A Minibinder Against a Fish SET Domain, Mutant by Mutant

The binder covers a patch of the target where loops meet strand and helix residues. The patch mixes aromatic and greasy side chains with basic ones, a few acidic and polar groups, and stretches of exposed backbone. A partner here needs flat, nonpolar surface in some places and hydrogen bonding in others. The target is a SET domain-containing protein from Clupeocephala, a large group of bony fishes; many SET domains are lysine methyltransferases. Structures and outcomes alike are computed, not measured, and experiments may disagree with them.

Target sequence: MEMSATRPQRAKRNAKQDAAYYCSLGKDKEGFEAKYIDSFKGRGVFSCRPFEKGDFLFEYRGEVITKKEQENRERIYHNALKVFMFDFQFNGQQLCVDAAREDGSLGRLVNDDEVNPNSKIKVTRVDGRPHLCLFAIKDIGSGEEITYNYGNSDWPWRSKVVI
Starting binder sequence: MEGIYKKLSEKEKQAFRKFLKELLKSAKAAGLEAEAREIERALKSSGDPESKAEELISEYRLAFREFLEEFRKNQ

Modelled complex:
């Protein structure tokens, strides 16, 4: 008598476990590529396979610095470098990820979409330390550009509405 | 594919060279040595500086757009 048994599919890491793994590794997971879009946007990050709502994508990787250190750096940073700074709060403290150092990571290349982004940055605790992680907020198809809402309404590439 | 740098006017290329010199100064002061070397390659006449300029425009796309819009506004 042959037992009819289906080997259970191993549970995938949930989004938080997945984020913790890659943040600790200091590398981006596979499934994305940076590509040139056009003269207005420059480069962007594109999915190479489908992702589901809630999936971890990749980290906005850089140096975590205090607000005081951010202010010190802003005195010498050209505006082209300042745009890589991402402010956040962690445990009631104002912090910043400074991604001005080019490190081959994907997060620093992700474009803004005020209207219809497909991802969101969340502060994620990994081994007691803060990381900025992008998560899908809707299903993402293969070939789709990864975007998030940068937040600040004064970004120069956004259309300005005349009231 | 024809890049953004190649489409710039000669006045725009000259202004962009100034932009790169200011960025280089900042990168050096910030200890961003690899980035400074890439910017220096775009400023030198040897190698393929147009290809490097296109890479830098893509890398610093947000500030480049602001620079170009401001430059054109003042022409």

In the starting model, helix 1 of the binder lays Phe19 and Leu23 against target His78, and Leu23 also reaches target Ala80 and Leu81. Binder Ser26 hydrogen-bonds to the backbone of target Ile76 and His78. Further along, binder Glu59 forms salt bridges with target Arg43 and Arg108, while helix 4 supplies Arg61, Leu62 and Arg65. This is the first working design.

The first mutant carries aspartate in place of Glu22, tyrosine in place of Arg61 and valine in place of Leu62. These substitutions may render the binder far less potent at binding the target than the working design, which stays unchanged. Arg61 hydrogen-bonds to target Asn111 and to the backbone of Lys41, Arg43 and Leu109; Leu62 rests on target Val83 and Trp157; Glu22 only grazes His78. The mutant's own pose is too uncertain to read. Tyrosine lacks arginine's positive charge, which may be part of the loss.

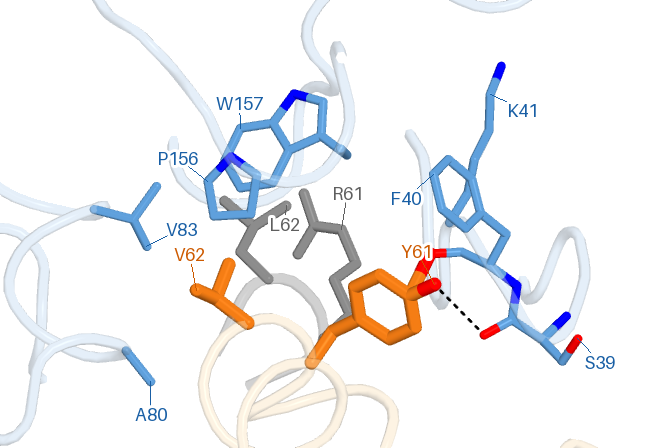
Close-up of tyrosine in place of Arg61 and valine in place of Leu62, near target Lys41, Val83 and Trp157, with the old side chains gray, the new ones orange and the target's residues blue. Dashes in these pictures mark polar contacts in a single prediction; some don't hold up in repeat predictions, and the text doesn't count them.

The next mutant has methionine in place of Ser26 and tyrosine in place of Leu62. The interaction it makes is predicted to lose much of its strength against the working design, so neither substitution is kept. Ser26 is the helix 1 residue that bonds to the backbone of target Ile76 and His78. Methionine's side chain is bulkier and cannot make such hydrogen bonds, a plausible cause, though the model gives no dependable placement and tyrosine at 62 changes too.

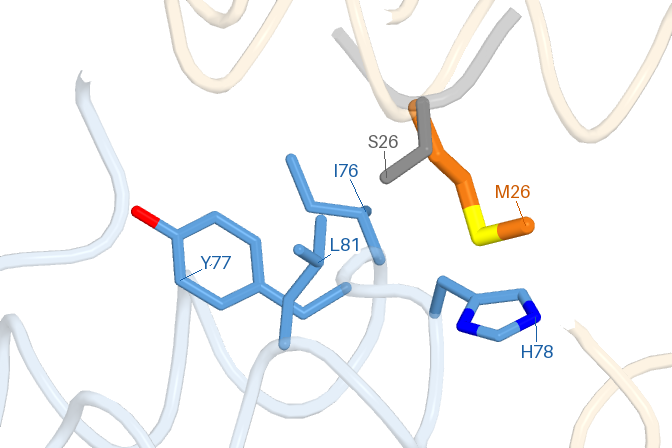
Close-up of methionine in place of Ser26, near target Ile76, Tyr77, His78 and Leu81.

Another mutant combines methionine in place of Leu23, lysine in place of Ala29 and lysine in place of Arg65. It looks like a much worse binder than the working design in the predictions, and is set aside. Leu23 covers target His78, Ala80 and Leu81, Ala29 sits against Ile76, and Arg65 bonds to the backbone of Phe40 while lying on Phe40 and Trp157. What replaces these contacts is unclear. Lysine at 29 would bring charge to a nonpolar contact, one possible reason.

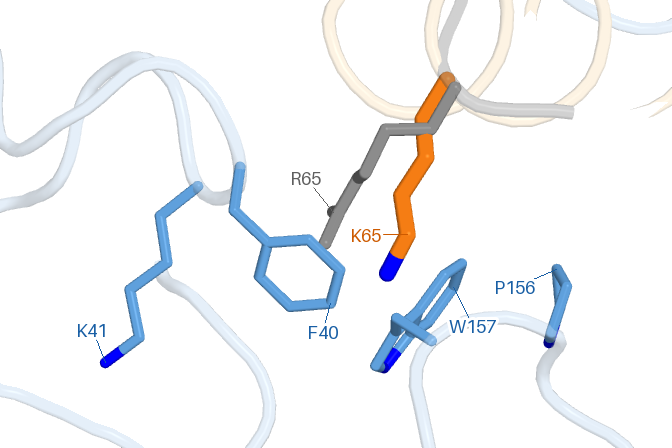
Close-up of lysine in place of Arg65, laid onto the earlier design's pose, near target Phe40, Lys41, Pro156 and Trp157.

Now tyrosine stands in place of Met1 and threonine in place of Phe19. Should both substitutions be made, recognition of the target is predicted to deteriorate sharply, and the working design stands. Met1, in the opening loop, touches target Tyr36, and Phe19 lies on His78. Threonine is small and has no aromatic ring to set against that histidine, which may matter; the new contacts cannot be modelled with confidence.

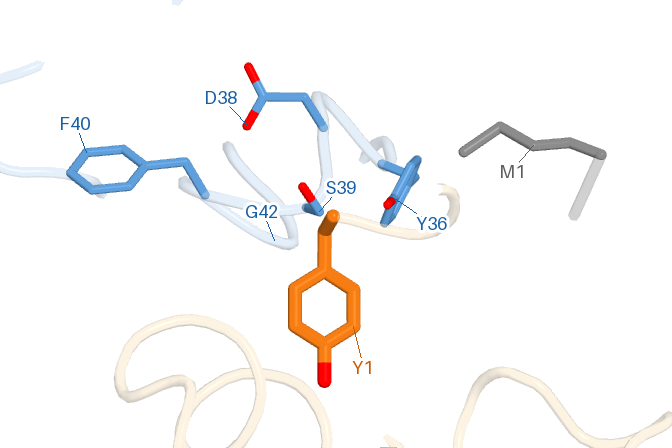
Close-up of tyrosine in place of Met1, laid onto the earlier design's pose, near target Tyr36, Asp38, Ser39 and Phe40.

The following mutant brings threonine in place of Ser58, tyrosine in place of Glu59 and valine in place of Leu62. Together they may render the binder far less potent at binding the target, by prediction, and none is carried forward. Ser58 has only slight contact with target Gly42 and Arg43. Glu59 is the salt-bridging residue, although it also sits near Glu102, a like charge. Tyrosine cannot keep the salt bridges, a possible reason, but no trustworthy pose shows what it does instead.

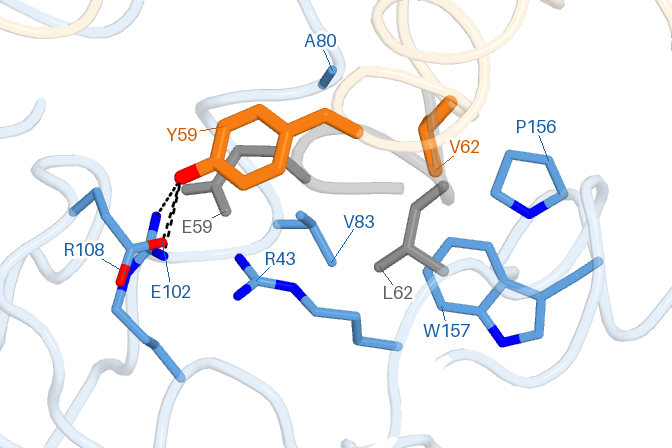
Close-up of tyrosine in place of Glu59 and valine in place of Leu62, near target Arg43, Val83, Glu102, Arg108 and Trp157.

Next come isoleucine in place of Leu32, valine in place of Glu59 and glutamate in place of Arg65. The modelled interaction loses a great deal of strength against the working design, which is retained. Leu32, in the loop after helix 1, rests on target Leu81 and Arg101. Isoleucine is a mild change there, whereas valine removes a charge at 59 and glutamate reverses one at 65. Those charge changes are the likelier trouble, though the mutant's pose is unresolved.

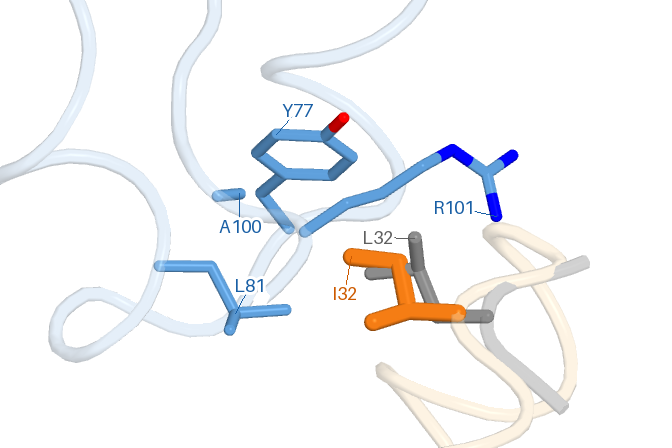
Close-up of isoleucine in place of Leu32, near target Tyr77, Leu81, Ala100 and Arg101.

A four-part mutant has methionine in place of Ala27, aspartate in place of Glu59, serine in place of Leu62 and tyrosine in place of Ala63. It looks like a far worse binder than the working design, as computed, and goes no further. Ala27 scarcely meets target Leu81, while Ala63 sits against Ala80. Serine is small and polar where leucine had covered Val83 and Trp157, which may cost nonpolar contact. The four effects cannot be separated, and the new arrangement is not reliably predicted.

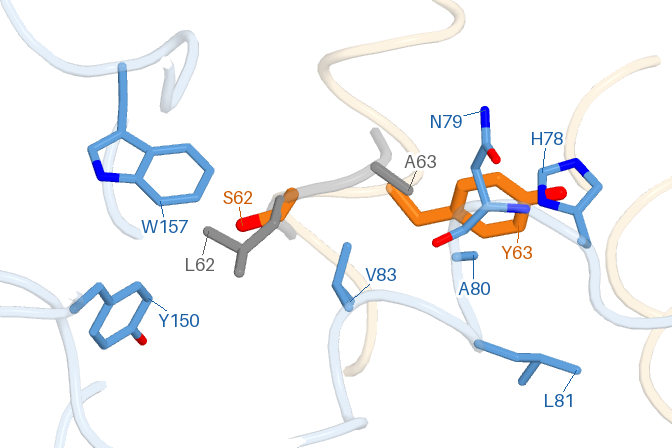
Close-up of tyrosine in place of Ala63 and serine in place of Leu62, laid onto the earlier design's pose, near target Ala80, Val83, Tyr150 and Trp157.

The next mutant puts alanine in place of Leu23 and phenylalanine in place of Arg61. Should these substitutions be made, recognition of the target is expected to deteriorate greatly; the working design is unchanged. Alanine leaves less surface for target His78, Ala80 and Leu81. Phenylalanine cannot hydrogen-bond through its side chain to Asn111 or the nearby backbone as Arg61 does. Either loss could contribute, and no firm pose decides between them.

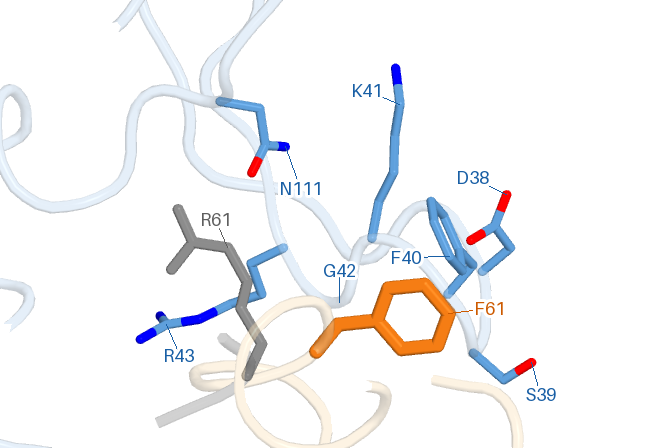
Close-up of phenylalanine in place of Arg61, laid onto the earlier design's pose, near target Lys41, Gly42, Arg43 and Asn111.

Asparagine in place of Phe19 and valine in place of Arg65 make up the following mutant. They may render the binder much less potent at binding the target, the model suggests, and both are dropped. Phe19 gives up its aromatic contact with target His78, and valine has no side-chain group to bond with the backbone of Phe40. That double loss fits the outcome, but the mutant's actual contacts remain unknown.

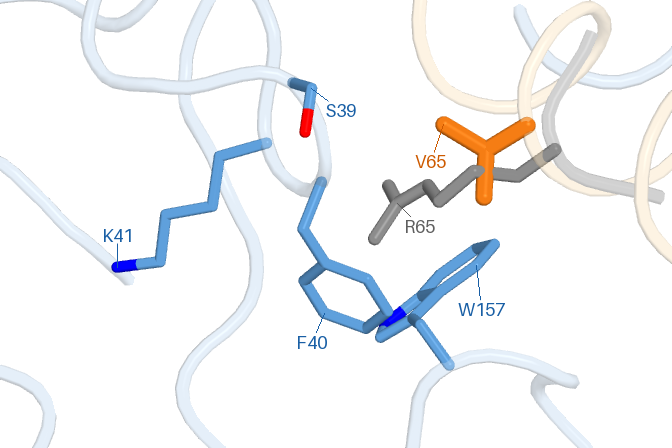
Close-up of valine in place of Arg65, laid onto the earlier design's pose, near target Ser39, Phe40, Lys41 and Trp157.

Here glutamine replaces Glu35, lysine stands in place of Glu59 and lysine in place of Arg61. The predicted interaction loses much strength against the working design, so all three are discarded. Glu35, on helix 2, bonds to the backbone of target Glu102 and lies on Arg101 and Glu102. Lysine at 59 turns a partner of Arg43 and Arg108 into a like charge, perhaps the most damaging change. The pose is too doubtful to confirm it.

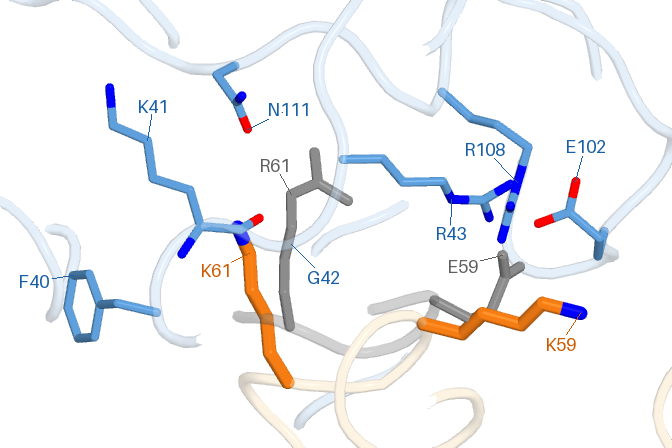
Close-up of lysine in place of Arg61 and lysine in place of Glu59, near target Lys41, Arg43, Glu102, Arg108 and Asn111.

The next mutant has leucine in place of Gly31 and lysine in place of Arg65. It looks like a far worse binder than the working design, by computation, and the design stays put. Gly31, in the loop after helix 1, only brushes target Arg101. Lysine at 65 keeps the positive charge, so charge alone may not replace arginine on Phe40 and Trp157; equally, leucine may disturb the loop. Without a settled pose, the two remain entangled.

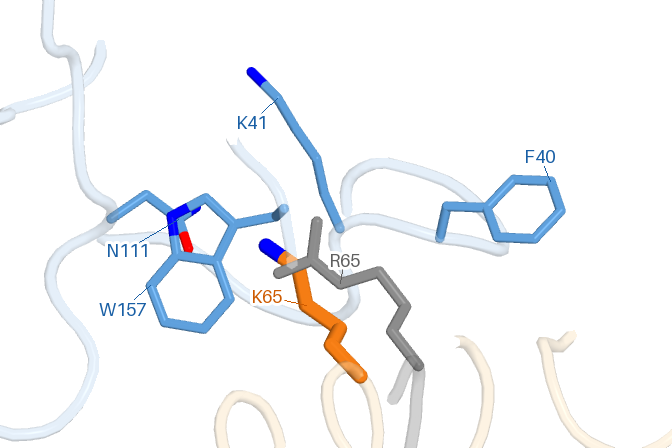
Close-up of lysine in place of Arg65, near target Phe40, Lys41, Asn111 and Trp157.

Alanine in place of Ser58 and tyrosine in place of Leu62 come next. Should they be made, recognition of the target is predicted to improve, and both enter the working design. Ala58 now rests on target Tyr36. Tyr62 keeps the contacts with Val83 and Trp157 and adds a hydrogen bond to Asn111. Tyrosine's pairing of an aromatic ring with a polar group may explain the gain, though alanine could share it. Elsewhere, Leu32 gains Ala100 and Arg65 loses Trp157.

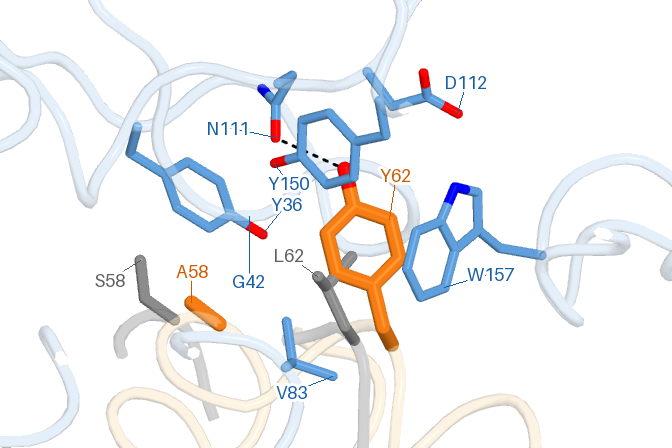
Close-up of tyrosine in place of Leu62 and alanine in place of Ser58, near target Tyr36, Val83, Asn111, Tyr150 and Trp157.

On that design, the next mutant places tryptophan in place of Phe19, glutamine in place of Glu35 and tryptophan in place of Glu59. Together they may render the binder more potent at binding the target, in the predictions, and all three are carried forward. Trp19 holds His78 and adds Ala80. Gln35 bonds to the backbone of Ala100 as well as Glu102. Trp59 trades the salt bridge with Arg43 for packing on Arg43 and Glu102. Removing negative charge near Glu102 may help, but the shares are unresolved.

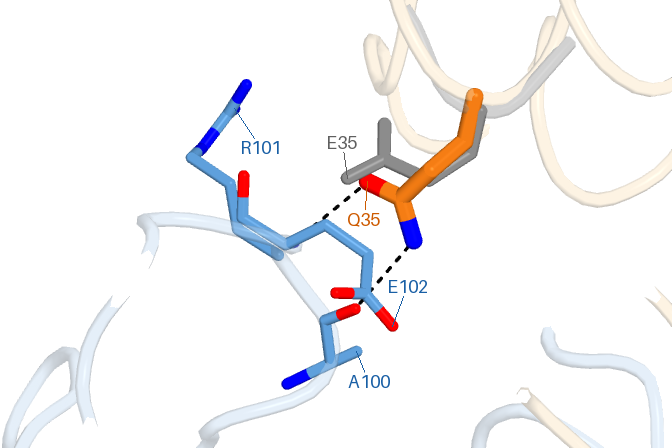
Close-up of glutamine in place of Glu35, near target Ala100, Arg101 and Glu102.

The following mutant has proline in place of Leu23, glutamate in place of Gln35, lysine in place of Arg61 and histidine in place of Arg65. The modelled interaction loses much strength against the working design, and none is kept. Pro23 touches only His78, and Glu35 loses its bond to Ala100. Lys61 repeats arginine's contacts, while His65 bonds to the backbone of Ser39 instead of Phe40. Trp59 leaves Arg43 and Glu102 for Phe84, and Trp19 leaves Ala80. Proline tends to disrupt helices, so it may be a major cause.

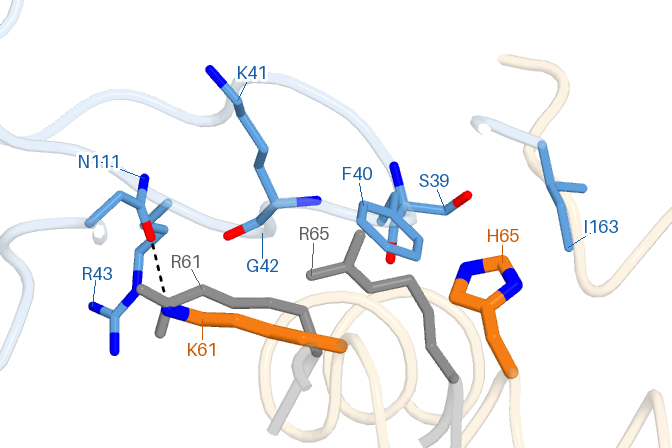
Close-up of lysine in place of Arg61 and histidine in place of Arg65, near target Ser39, Phe40, Lys41, Gly42 and Asn111.

Next, arginine goes in place of Lys7, phenylalanine in place of Leu32, lysine in place of Arg61 and glycine in place of Ala63. This mutant looks like a better binder than the working design, as predicted, and all four substitutions are adopted. Phe32 keeps Leu81, Ala100 and Arg101 and adds Tyr77. Lys61 retains its bonds to Asn111 and the backbone of Lys41 but no longer lies on Gly42. Gly63 touches Ala80 more lightly, and residue 7 has no steady target contact either way. Phenylalanine's larger nonpolar surface may account for some of the gain.

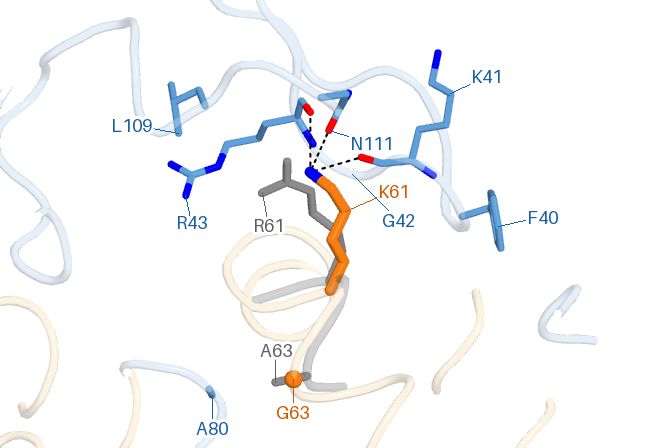
Close-up of lysine in place of Arg61 and glycine in place of Ala63, near target Lys41, Gly42, Ala80 and Asn111.

The last mutant puts lysine in place of Arg7, glutamate in place of Gln35, glutamate in place of Trp59 and leucine in place of Tyr62. Should these be made, recognition of the target is predicted to deteriorate greatly, so the working design holds. Glu35 loses the bond to Ala100. Glu59 regains a salt bridge with Arg108 but again sits beside Glu102. Leu62 still covers Val83, Tyr150 and Trp157, yet loses the bond to Asn111. Trp19 and Ala58 also give up contacts. Two new negative charges near Glu102 may weigh against the mutant.

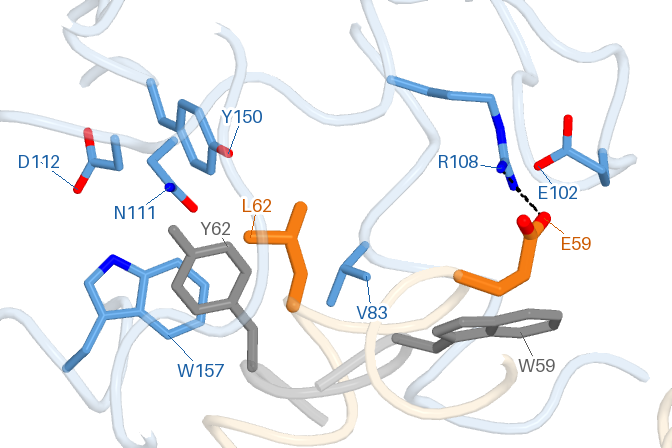
Close-up of leucine in place of Tyr62 and glutamate in place of Trp59, near target Val83, Glu102, Arg108, Asn111 and Trp157.

The overall best is therefore the design holding Arg7, Trp19, Phe32, Gln35, Ala58, Trp59, Lys61, Tyr62 and Gly63, predicted to bind far better than the start.

Final binder sequence: MEGIYKRLSEKEKQAFRKWLKELLKSAKAAGFEAQAREIERALKSSGDPESKAEELIAWYKYGFREFLEEFRKNQ

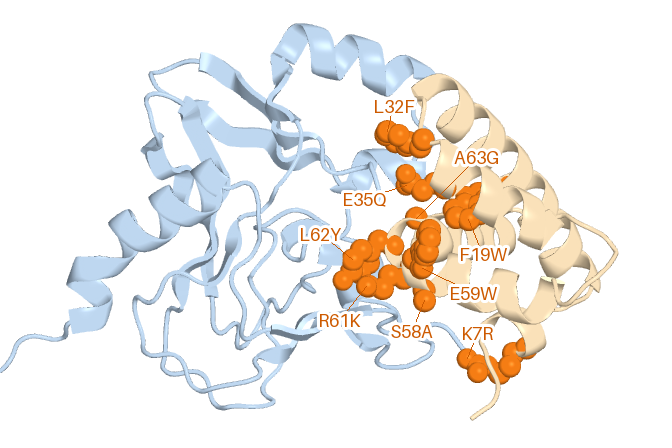
The whole final complex, with the target pale blue, the binder pale orange, and the side chains that differ from the start shown as orange spheres.

Taken together, the predictions favor a binder that sets broad aromatic side chains on the target's nonpolar and mixed surfaces and keeps hydrogen bonding where backbone is exposed. Position 19 favors an aromatic, with tryptophan in the best design, against His78 and Ala80; threonine and asparagine appear only in losing mutants. Position 32 favors phenylalanine beside Tyr77 and Leu81. Position 62 favors tyrosine, which can meet both Trp157 and Asn111. It also appears in one losing mutant, beside methionine at 26, which casts suspicion on that methionine and favors keeping Ser26.

Position 59 favors tryptophan over Arg43 and Glu102, though tyrosine there fails in company, so aromaticity alone is no guarantee. Position 35 favors glutamine, whose neutral side chain suits the neighborhood of Glu102. Position 61 tolerates arginine or lysine, while tyrosine and phenylalanine occur only in losing mutants. Arg65 is best left alone: lysine, glutamate, valine and histidine all accompany large predicted losses. Leu23 likewise looks worth keeping, with proline an evident risk within its helix. Small residues at 58 and 63 fit the best design. Because most substitutions arrive together, these are preferences to test one at a time, not settled rules.